Engineer: A phenylalanine at the end of a helix, just before a pair of glycines, marks this site on the bacterial transcription antitermination protein NusB. Our binder is a nanobody, numbered sequentially along its chain.

Target: MATTQGVQNRRRSREIALQVLYSLAQGNVSYDQTFDMYVHEAPLVQAYALKLIQGVQAHQDAILAEVGAHTENWGIDRVAVVDRVILSIAVFEMKYGKPPIKTAIAANEAVELAKEFGGAESGSFVNGVLRGVGGAGD

Starting binder: EVQLVESGGGLVQAGGSLRLSCAASGSISPFSRRRWYRQAPGKQRELVASISPLEITDYVDSVKGRFTISRDNAENTLYLQMNSLKPEDTAVYYCWDGYRRGEPYEYWGQGTQVTVSS

Here is the predicted structure of the unmutated complex.
């Protein structure tokens, strides 16, 4: 069972991963500079953030293909960068996490990230895509 | 505890400009969202503009193209540049800082009056 502190640590790690991956996607930092963005966080927060950052990068093509399949024929290129990063983190945790996170949990976390970091429509958009990615049987 | 203090309000002629500032007296999460709200006499408080930690912005339709929200995290300051002001922009403007993850919080400023004369 996850502890309250463990849940808070993972939520913090997701925020860091979002900020890092977004900055990389926008060309604002090089990968070598990304550790400076979270070096002051608690060790467990740093470890999970790094796992998310590296995991998304390692599976990027597969993740973007999965997301793109559920964007109603508009394609991944029309997805706002912030939403694309949020979705990538969620899909990584759903498909490649050890253990994988259930769709309902991943969608809830993604919606909360979208409400905090994204635009006005980001929450409903990421929820819809992740419901499609996870299907009915999660 | 954080205190949010607005400044820059006042009386201005229609078509004029004002810049509102909101200074924070304490530590603000770099991951918080920041907003401006306004409340005209006899009306419900309404969202005017919102800015995410990634500086992604949203505006109510009536102010799009006229108002610009921005943030300076190093100075813990939120801004609202208001151009082409109209009498219907007359309201008390409130700044807001919110963080809904982990250790959630929500802070409101006391408000600053903006009055736009015809």
């Amino acid at each position: 069972m996850a502890t309250t502190q463990g849940v808070q640590n993972r939520r913090r790690s997701r925020e860091i991963a979002l900020q890092v991956l977004y900055s990389l996607a926008q060309g604002n930092v090089s990968y070598d500079q990304t550790f400076d963005m979270y070096v002051h966080e608690a060790p467990l927060v740093q470890a999970y953030a790094l796992k998310l950052i590296q995991g998304v990068q390692a599976h990027q093509d597969a993740i973007l293909a999965e997301v793109g399949a559920h964007t109603e024929n508009w394609g991944i290129d029309r997805v706002a960068v912030v939403d694309r990063v949020i979705l990538s983190i969620a899909v990584f945790e759903m498909k490649y996490g050890k253990p994988p996170i259930k769709t309902a949990i991943a969608a809830n976390e993604a919606v909360e990230l979208a409400k905090e970091f994204g635009g006005a429509e980001s929450g409903s958009f990421v929820n819809g895509v992740l419901r499609g990615v996870g299907g009915a049987g999660d | 505890e954080v205190q949010l203090v607005e400044s820059g309000g006042g009386l201005v002629q229609a078509g004029g400009s004002l810049r509102l500032s909101c200074a924070a007296s304490g530590s603000i999460s770099p991951f918080s969202r920041r907003r401006w709200y306004r409340q005209a006499p006899g009306k419900q408080r309404e969202l005017v503009a919102s800015i995410s930690p990634l500086e992604i912005t949203d505006y109510v339709d009536s102010v799009k193209g006229r108002f610009t929200i921005s943030r300076d995290n190093a100075e813990n300051t939120l801004y609202l540049q208001m151009n082409s002001l109209k009498p219907e922009d007359t309201a008390v403007y409130y700044c807001w800082d919110g963080y809904r993850r982990g250790e959630p919080y929500e802070y409101w400023g006391q408000g600053t009056q903006v009055t736009v004369s015809s």

Analyst: That is the target's Phe117, which the binder's CDR1 and CDR2 loops surround, while CDR3 faces charged helical residues. All structures and outcomes here are computed, with no experimental test behind them.

Engineer: The first trial is G98M+G102S. These CDR3 glycines only graze the target's Glu116 and Gln8, respectively.

Analyst: Predicted binding is sharply reduced, with no reliable binding geometry. Methionine may crowd the loop, but the edits cannot be separated here.

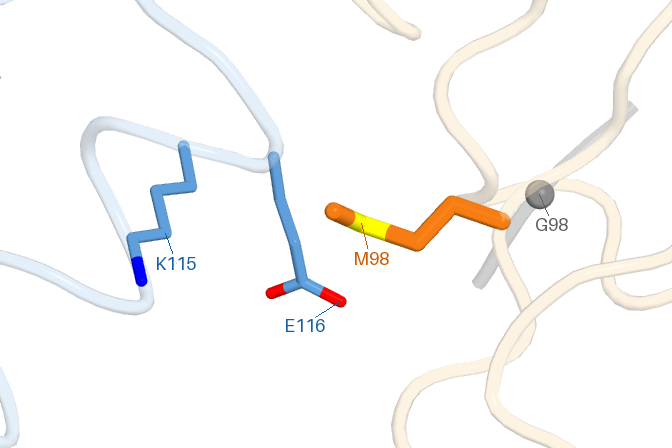
G98M near target Lys115 and Glu116, with the old side chain gray, the new one orange and target residues blue. Throughout, dashed lines are the polar contacts of just the one model drawn; the text follows the consensus of the predictions, so the two can differ.

Engineer: What about L54N+R101W? CDR2's Leu54 rests against the target's Tyr22, Val82 and Phe117. CDR3's Arg101 forms salt bridges with Glu15 and Glu109, touches Leu113 and hydrogen-bonds to Arg11's backbone.

Analyst: This is expected to be a much weaker binder, and its placement is uncertain. Asparagine may suit the hydrophobic patch poorly, or tryptophan may be too bulky.

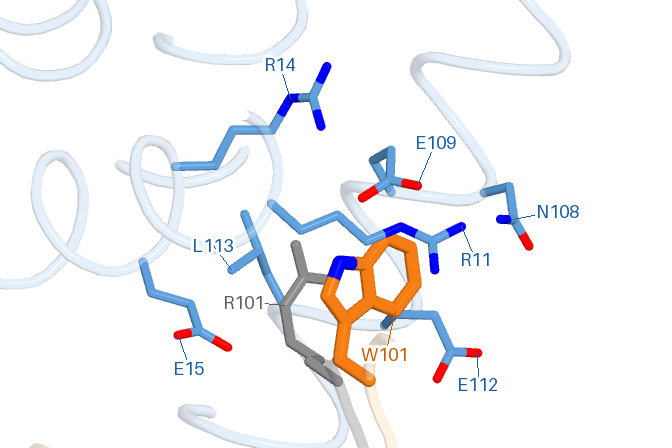
R101W, overlaid on the earlier pose, near target Arg11, Glu15, Glu109 and Leu113.

Engineer: And F31P+R33I in CDR1? Phe31 contacts the target's Arg12, Gln19 and Phe117, while Arg33 hydrogen-bonds to the backbone of Lys115, Glu116 and Gly118.

Analyst: The pair is predicted to weaken binding greatly, leaving contacts unresolved. Isoleucine's side chain cannot donate hydrogen bonds, and proline may distort the loop.

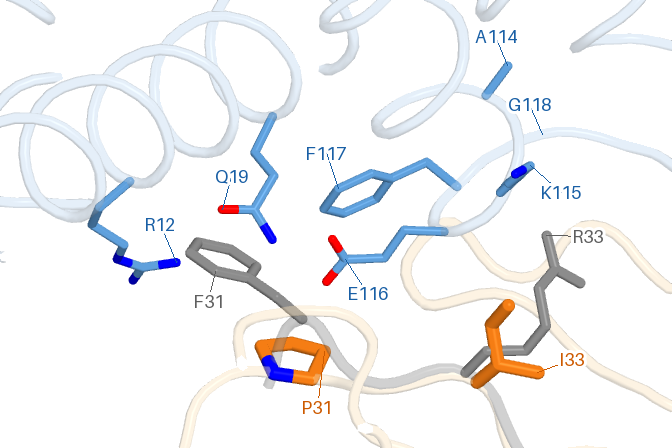
F31P+R33I near target Arg12, Gln19, Lys115, Glu116, Phe117 and Gly118.

Engineer: How about I56Q? CDR2's Ile56 lies against the target's Val82 and Gly118.

Analyst: Predicted binding is reduced, and no dependable pose emerges. A polar amide probably makes a poor partner for valine.

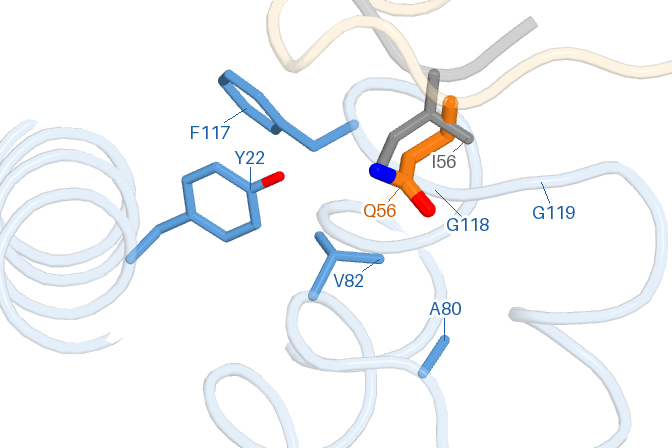
I56Q near target Val82 and Gly118.

Engineer: Take S32V+L54V. CDR1's Ser32 just brushes the target's Glu116, and Leu54 meets Tyr22, Val82 and Phe117.

Analyst: That is expected to be a weaker binder, without a clear placement. Valine may fall short of the patch leucine reaches, though the other edit could contribute.

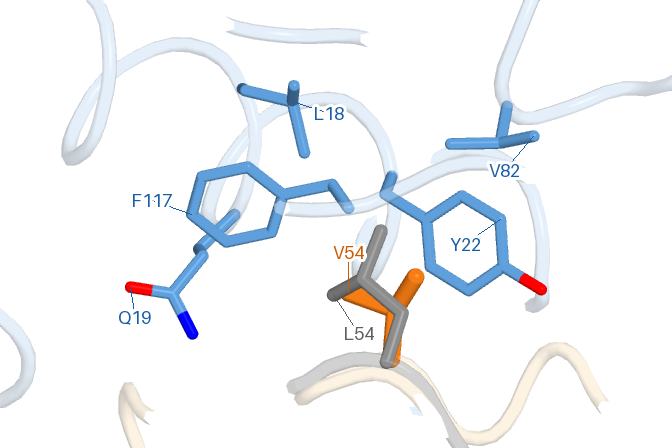
L54V near target Tyr22, Val82 and Phe117.

Engineer: What of L54Y+D58L? Leu54 occupies that patch, while CDR2's Asp58 touches the target's Gly119 and Ala120 and hydrogen-bonds to the alanine's backbone.

Analyst: These are predicted to diminish binding severely, and the fit is undetermined. Tyrosine may overfill the space, and leucine cannot reproduce aspartate's hydrogen bond.

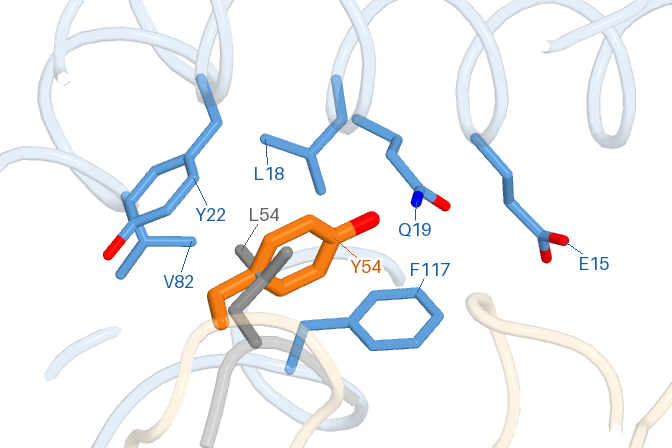
L54Y near target Tyr22, Val82 and Phe117.

Engineer: And R33N+P53D? Arg33 binds the target's backbone at the helix end, and CDR2's Pro53 leans on Phe117.

Analyst: Predicted binding is greatly reduced, with no trustworthy contacts to read. Asparagine may lack the reach, while aspartate would put charge beside a nonpolar ring.

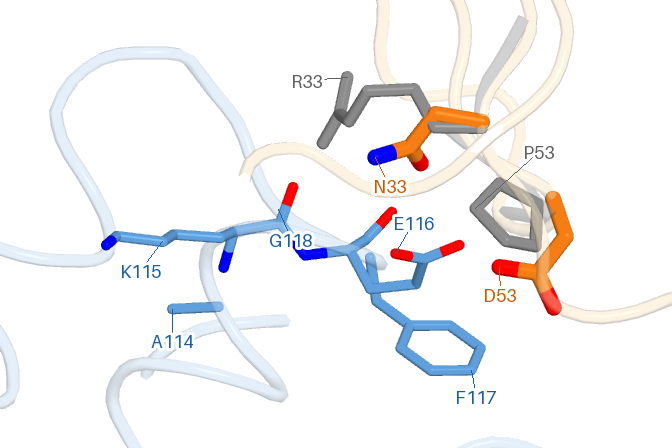
R33N+P53D, overlaid on the earlier pose, near target Lys115, Glu116, Phe117 and Gly118.

Engineer: Consider S52Y+I56L. CDR2's Ser52 touches the target's Phe117 and hydrogen-bonds to its backbone. Ile56 covers Val82 and Gly118.

Analyst: A far weaker binder is expected, its position unsettled. Tyrosine may not fit where serine does, and leucine branches differently from isoleucine.

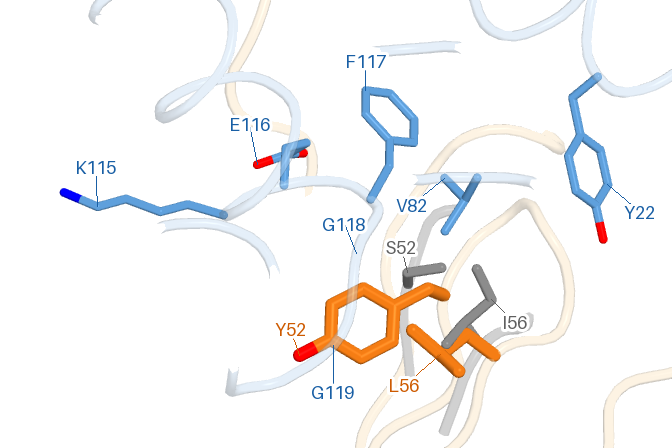
S52Y+I56L near target Val82, Phe117 and Gly118.

Engineer: What does R101S do? Arg101 pairs with the target's Glu15 and Glu109, and also contacts Arg11 and Leu113.

Analyst: It is predicted to strengthen binding, and this design becomes the incumbent, our best so far. Ser101 hydrogen-bonds to Glu15 and gives up the other contacts. The contacts alone don't explain the gain, though a small residue may sit more easily near the target's arginines.

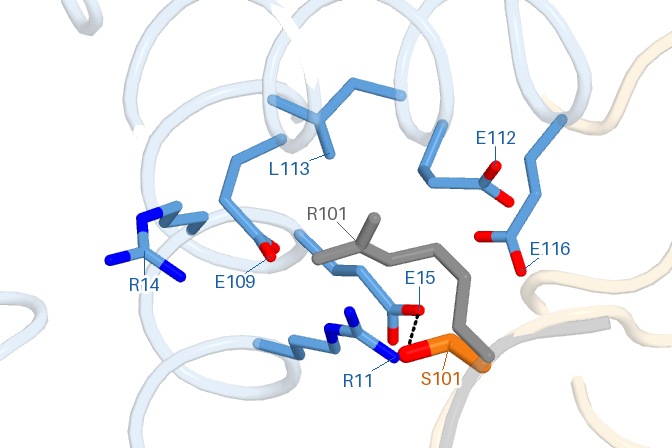
R101S near target Arg11, Arg14, Glu15 and Glu109.

Engineer: On that incumbent, what about L54M? Leu54 still nestles against the target's Tyr22, Val82 and Phe117.

Analyst: This edit alone is predicted to weaken binding sharply, and the pose becomes unreliable. Methionine is also hydrophobic, so leucine's branched shape probably matters.

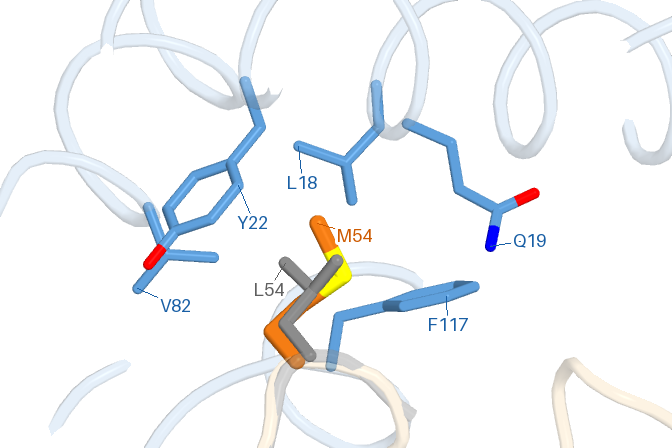
L54M near target Tyr22, Val82 and Phe117.

Engineer: And I56Y+R100Y? Ile56 contacts the target's Val82 and Gly118. CDR3's Arg100 forms a salt bridge with Glu112, lies against the like-charged Lys115 and uses its own backbone to hydrogen-bond to Glu116.

Analyst: Predicted binding is heavily reduced, with no convincing arrangement. Crowding at 56 or the missing charge at 100 could be responsible.

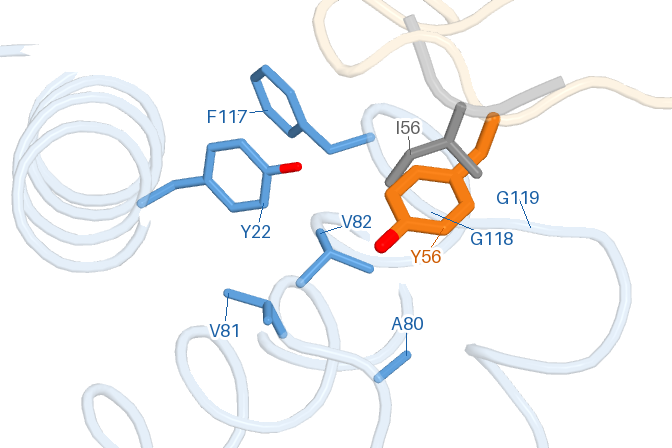
I56Y near target Tyr22, Val82 and Gly118.

Engineer: How does S52G+D58Q fare? Ser52 and Asp58 hydrogen-bond to the target's backbone at Phe117 and Ala120, respectively.

Analyst: It is expected to be a much weaker binder, with its contacts in doubt. Glycine has no hydroxyl, and the longer, neutral glutamine may not mimic aspartate.

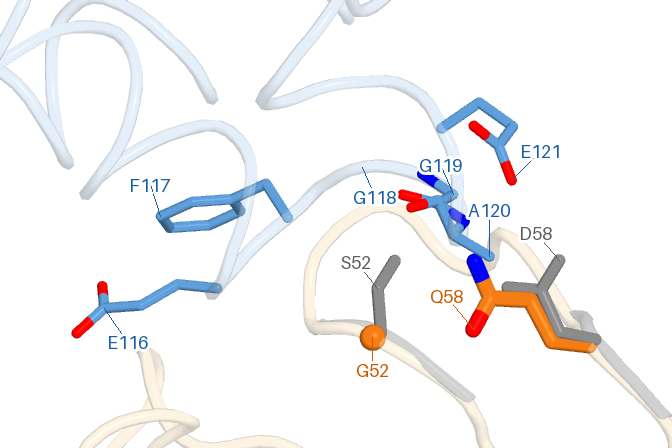
S52G+D58Q, overlaid on the earlier pose, near target Phe117, Gly119 and Ala120.

Engineer: What about I56T+D58S? Ile56 and Asp58 line the target's loop from Gly118 to Ala120, with Ile56 also touching Val82.

Analyst: Together they are predicted to diminish binding greatly, and no firm pose results. Both replacements are smaller, so they may leave gaps along the loop.

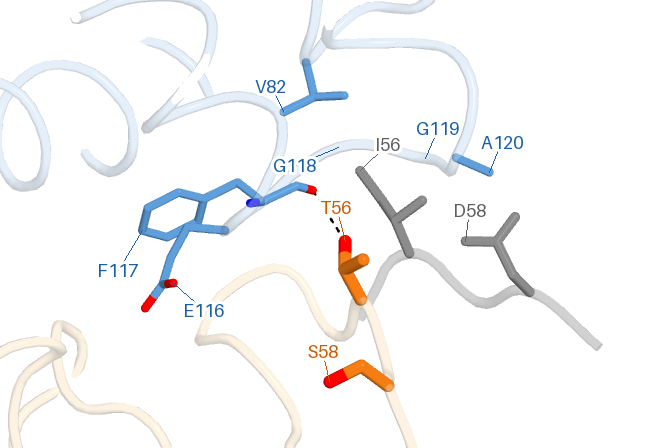
I56T+D58S near target Val82, Gly118, Gly119 and Ala120.

Engineer: Take F31I+G102S. In the incumbent, Phe31 touches the target's Arg12, Glu15, Ile16, Gln19 and Phe117, while Gly102 skims Gln8.

Analyst: Predicted binding is improved, and both edits carry forward. Ile31 keeps to Glu15 and Phe117, while Ser102 settles against Gln8 and hydrogen-bonds to it through its own backbone. Either a more compact fit at 31 or the new bond could help. G102S appearing here also casts suspicion on G98M in the first trial, although the backgrounds differ.

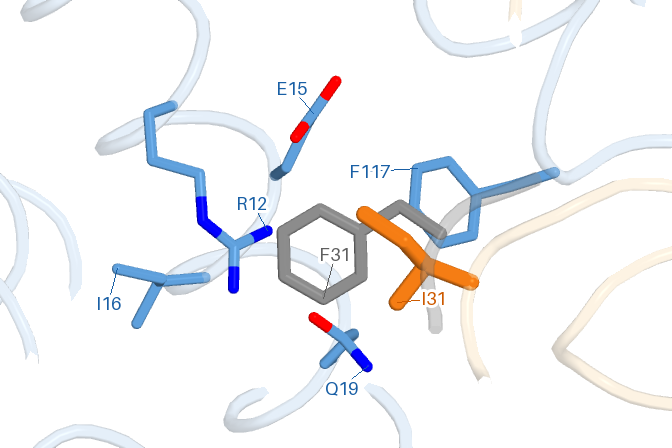
F31I near target Arg12, Glu15, Ile16, Gln19 and Phe117.

Engineer: And Y99R+S102T? CDR3's Tyr99 hydrogen-bonds to the target's Glu15 and lies against it and Glu116. Ser102 has those Gln8 contacts.

Analyst: The pair is predicted to boost binding, giving a new incumbent. Arg99 forms salt bridges with Glu15 and Glu116. Thr102 still touches Gln8 without the hydrogen bond, and Ser101 gains a backbone hydrogen bond to Glu116. Positive charge between the glutamates is a plausible reason, but neither edit is isolated.

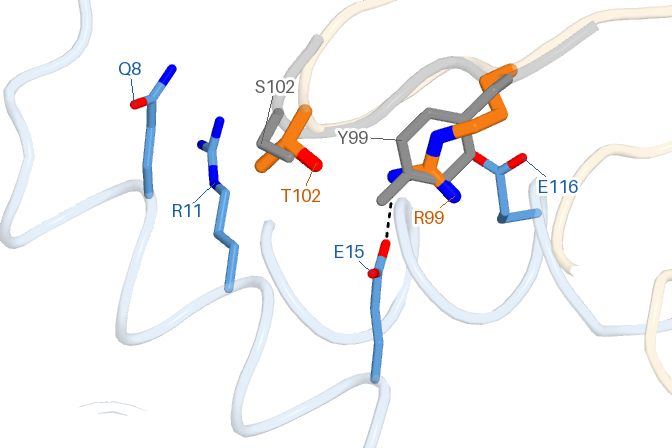
Y99R+S102T near target Gln8, Glu15 and Glu116.

Engineer: What happens with P53V+D58V? Pro53 rests on the target's Phe117, and Asp58 meets Gly119 and Ala120.

Analyst: Predicted binding is drastically reduced, and the placement is doubtful. Losing proline's rigidity or aspartate's hydrogen bond might account for it.

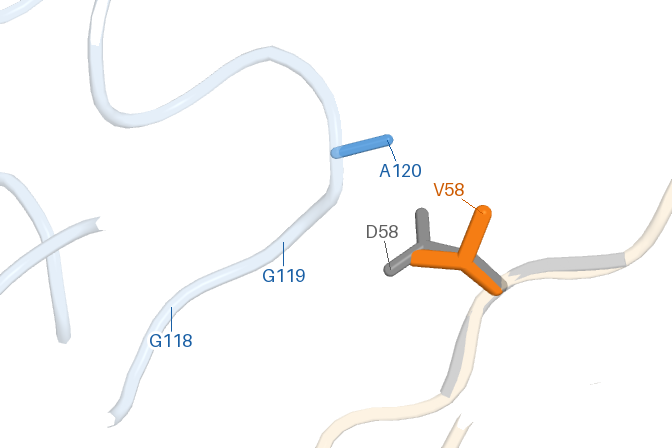
D58V, overlaid on the earlier pose, near target Gly118, Gly119 and Ala120.

Engineer: And I56N? Ile56 remains against the target's Val82 and Gly118.

Analyst: This is expected to be a far weaker binder, with no credible pose. As with glutamine, an amide seems unable to replace isoleucine's nonpolar contact.

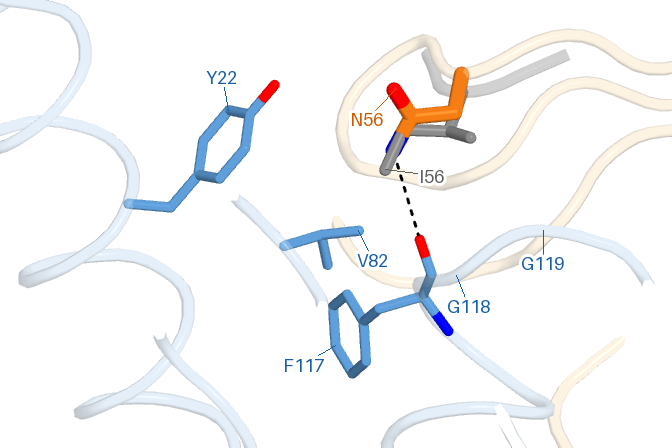
I56N near target Val82 and Gly118.

Engineer: Which design is best overall?

Analyst: The incumbent, carrying F31I+Y99R+R101S+G102T. It is expected to be a much stronger binder than the start, and its interface is modelled with confidence.

Final binder: EVQLVESGGGLVQAGGSLRLSCAASGSISPISRRRWYRQAPGKQRELVASISPLEITDYVDSVKGRFTISRDNAENTLYLQMNSLKPEDTAVYYCWDGRRSTEPYEYWGQGTQVTVSS

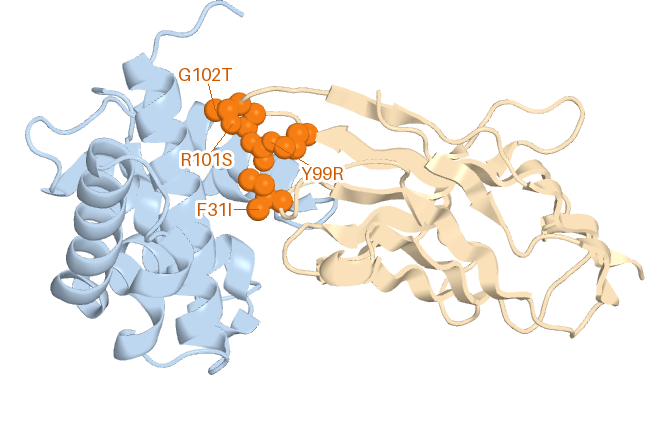
The whole final complex, with the target pale blue, the binder pale orange and side chains that differ from the start as orange spheres.

Engineer: So what does this target want from a binder?

Analyst: The predictions favor a closely fitted nonpolar surface, with the binder's Ile31, Pro53 and Leu54 around the target's Phe117, and Leu54 and Ile56 against Val82. They favor keeping the binder's Arg33, Ser52 and Asp58 as hydrogen-bond partners for the target's backbone, although those residues change only in paired edits. In CDR3, they favor arginines at 99 and 100 facing the target's Glu15, Glu116 and Glu112, a small polar residue at 101, and serine or threonine at 102 beside Gln8.

The clearest things to avoid are amides at 56 and methionine at 54. More broadly, every variant that alters CDR2 is predicted to weaken binding, so the predictions favor preserving that loop and tuning charge and size in CDR3.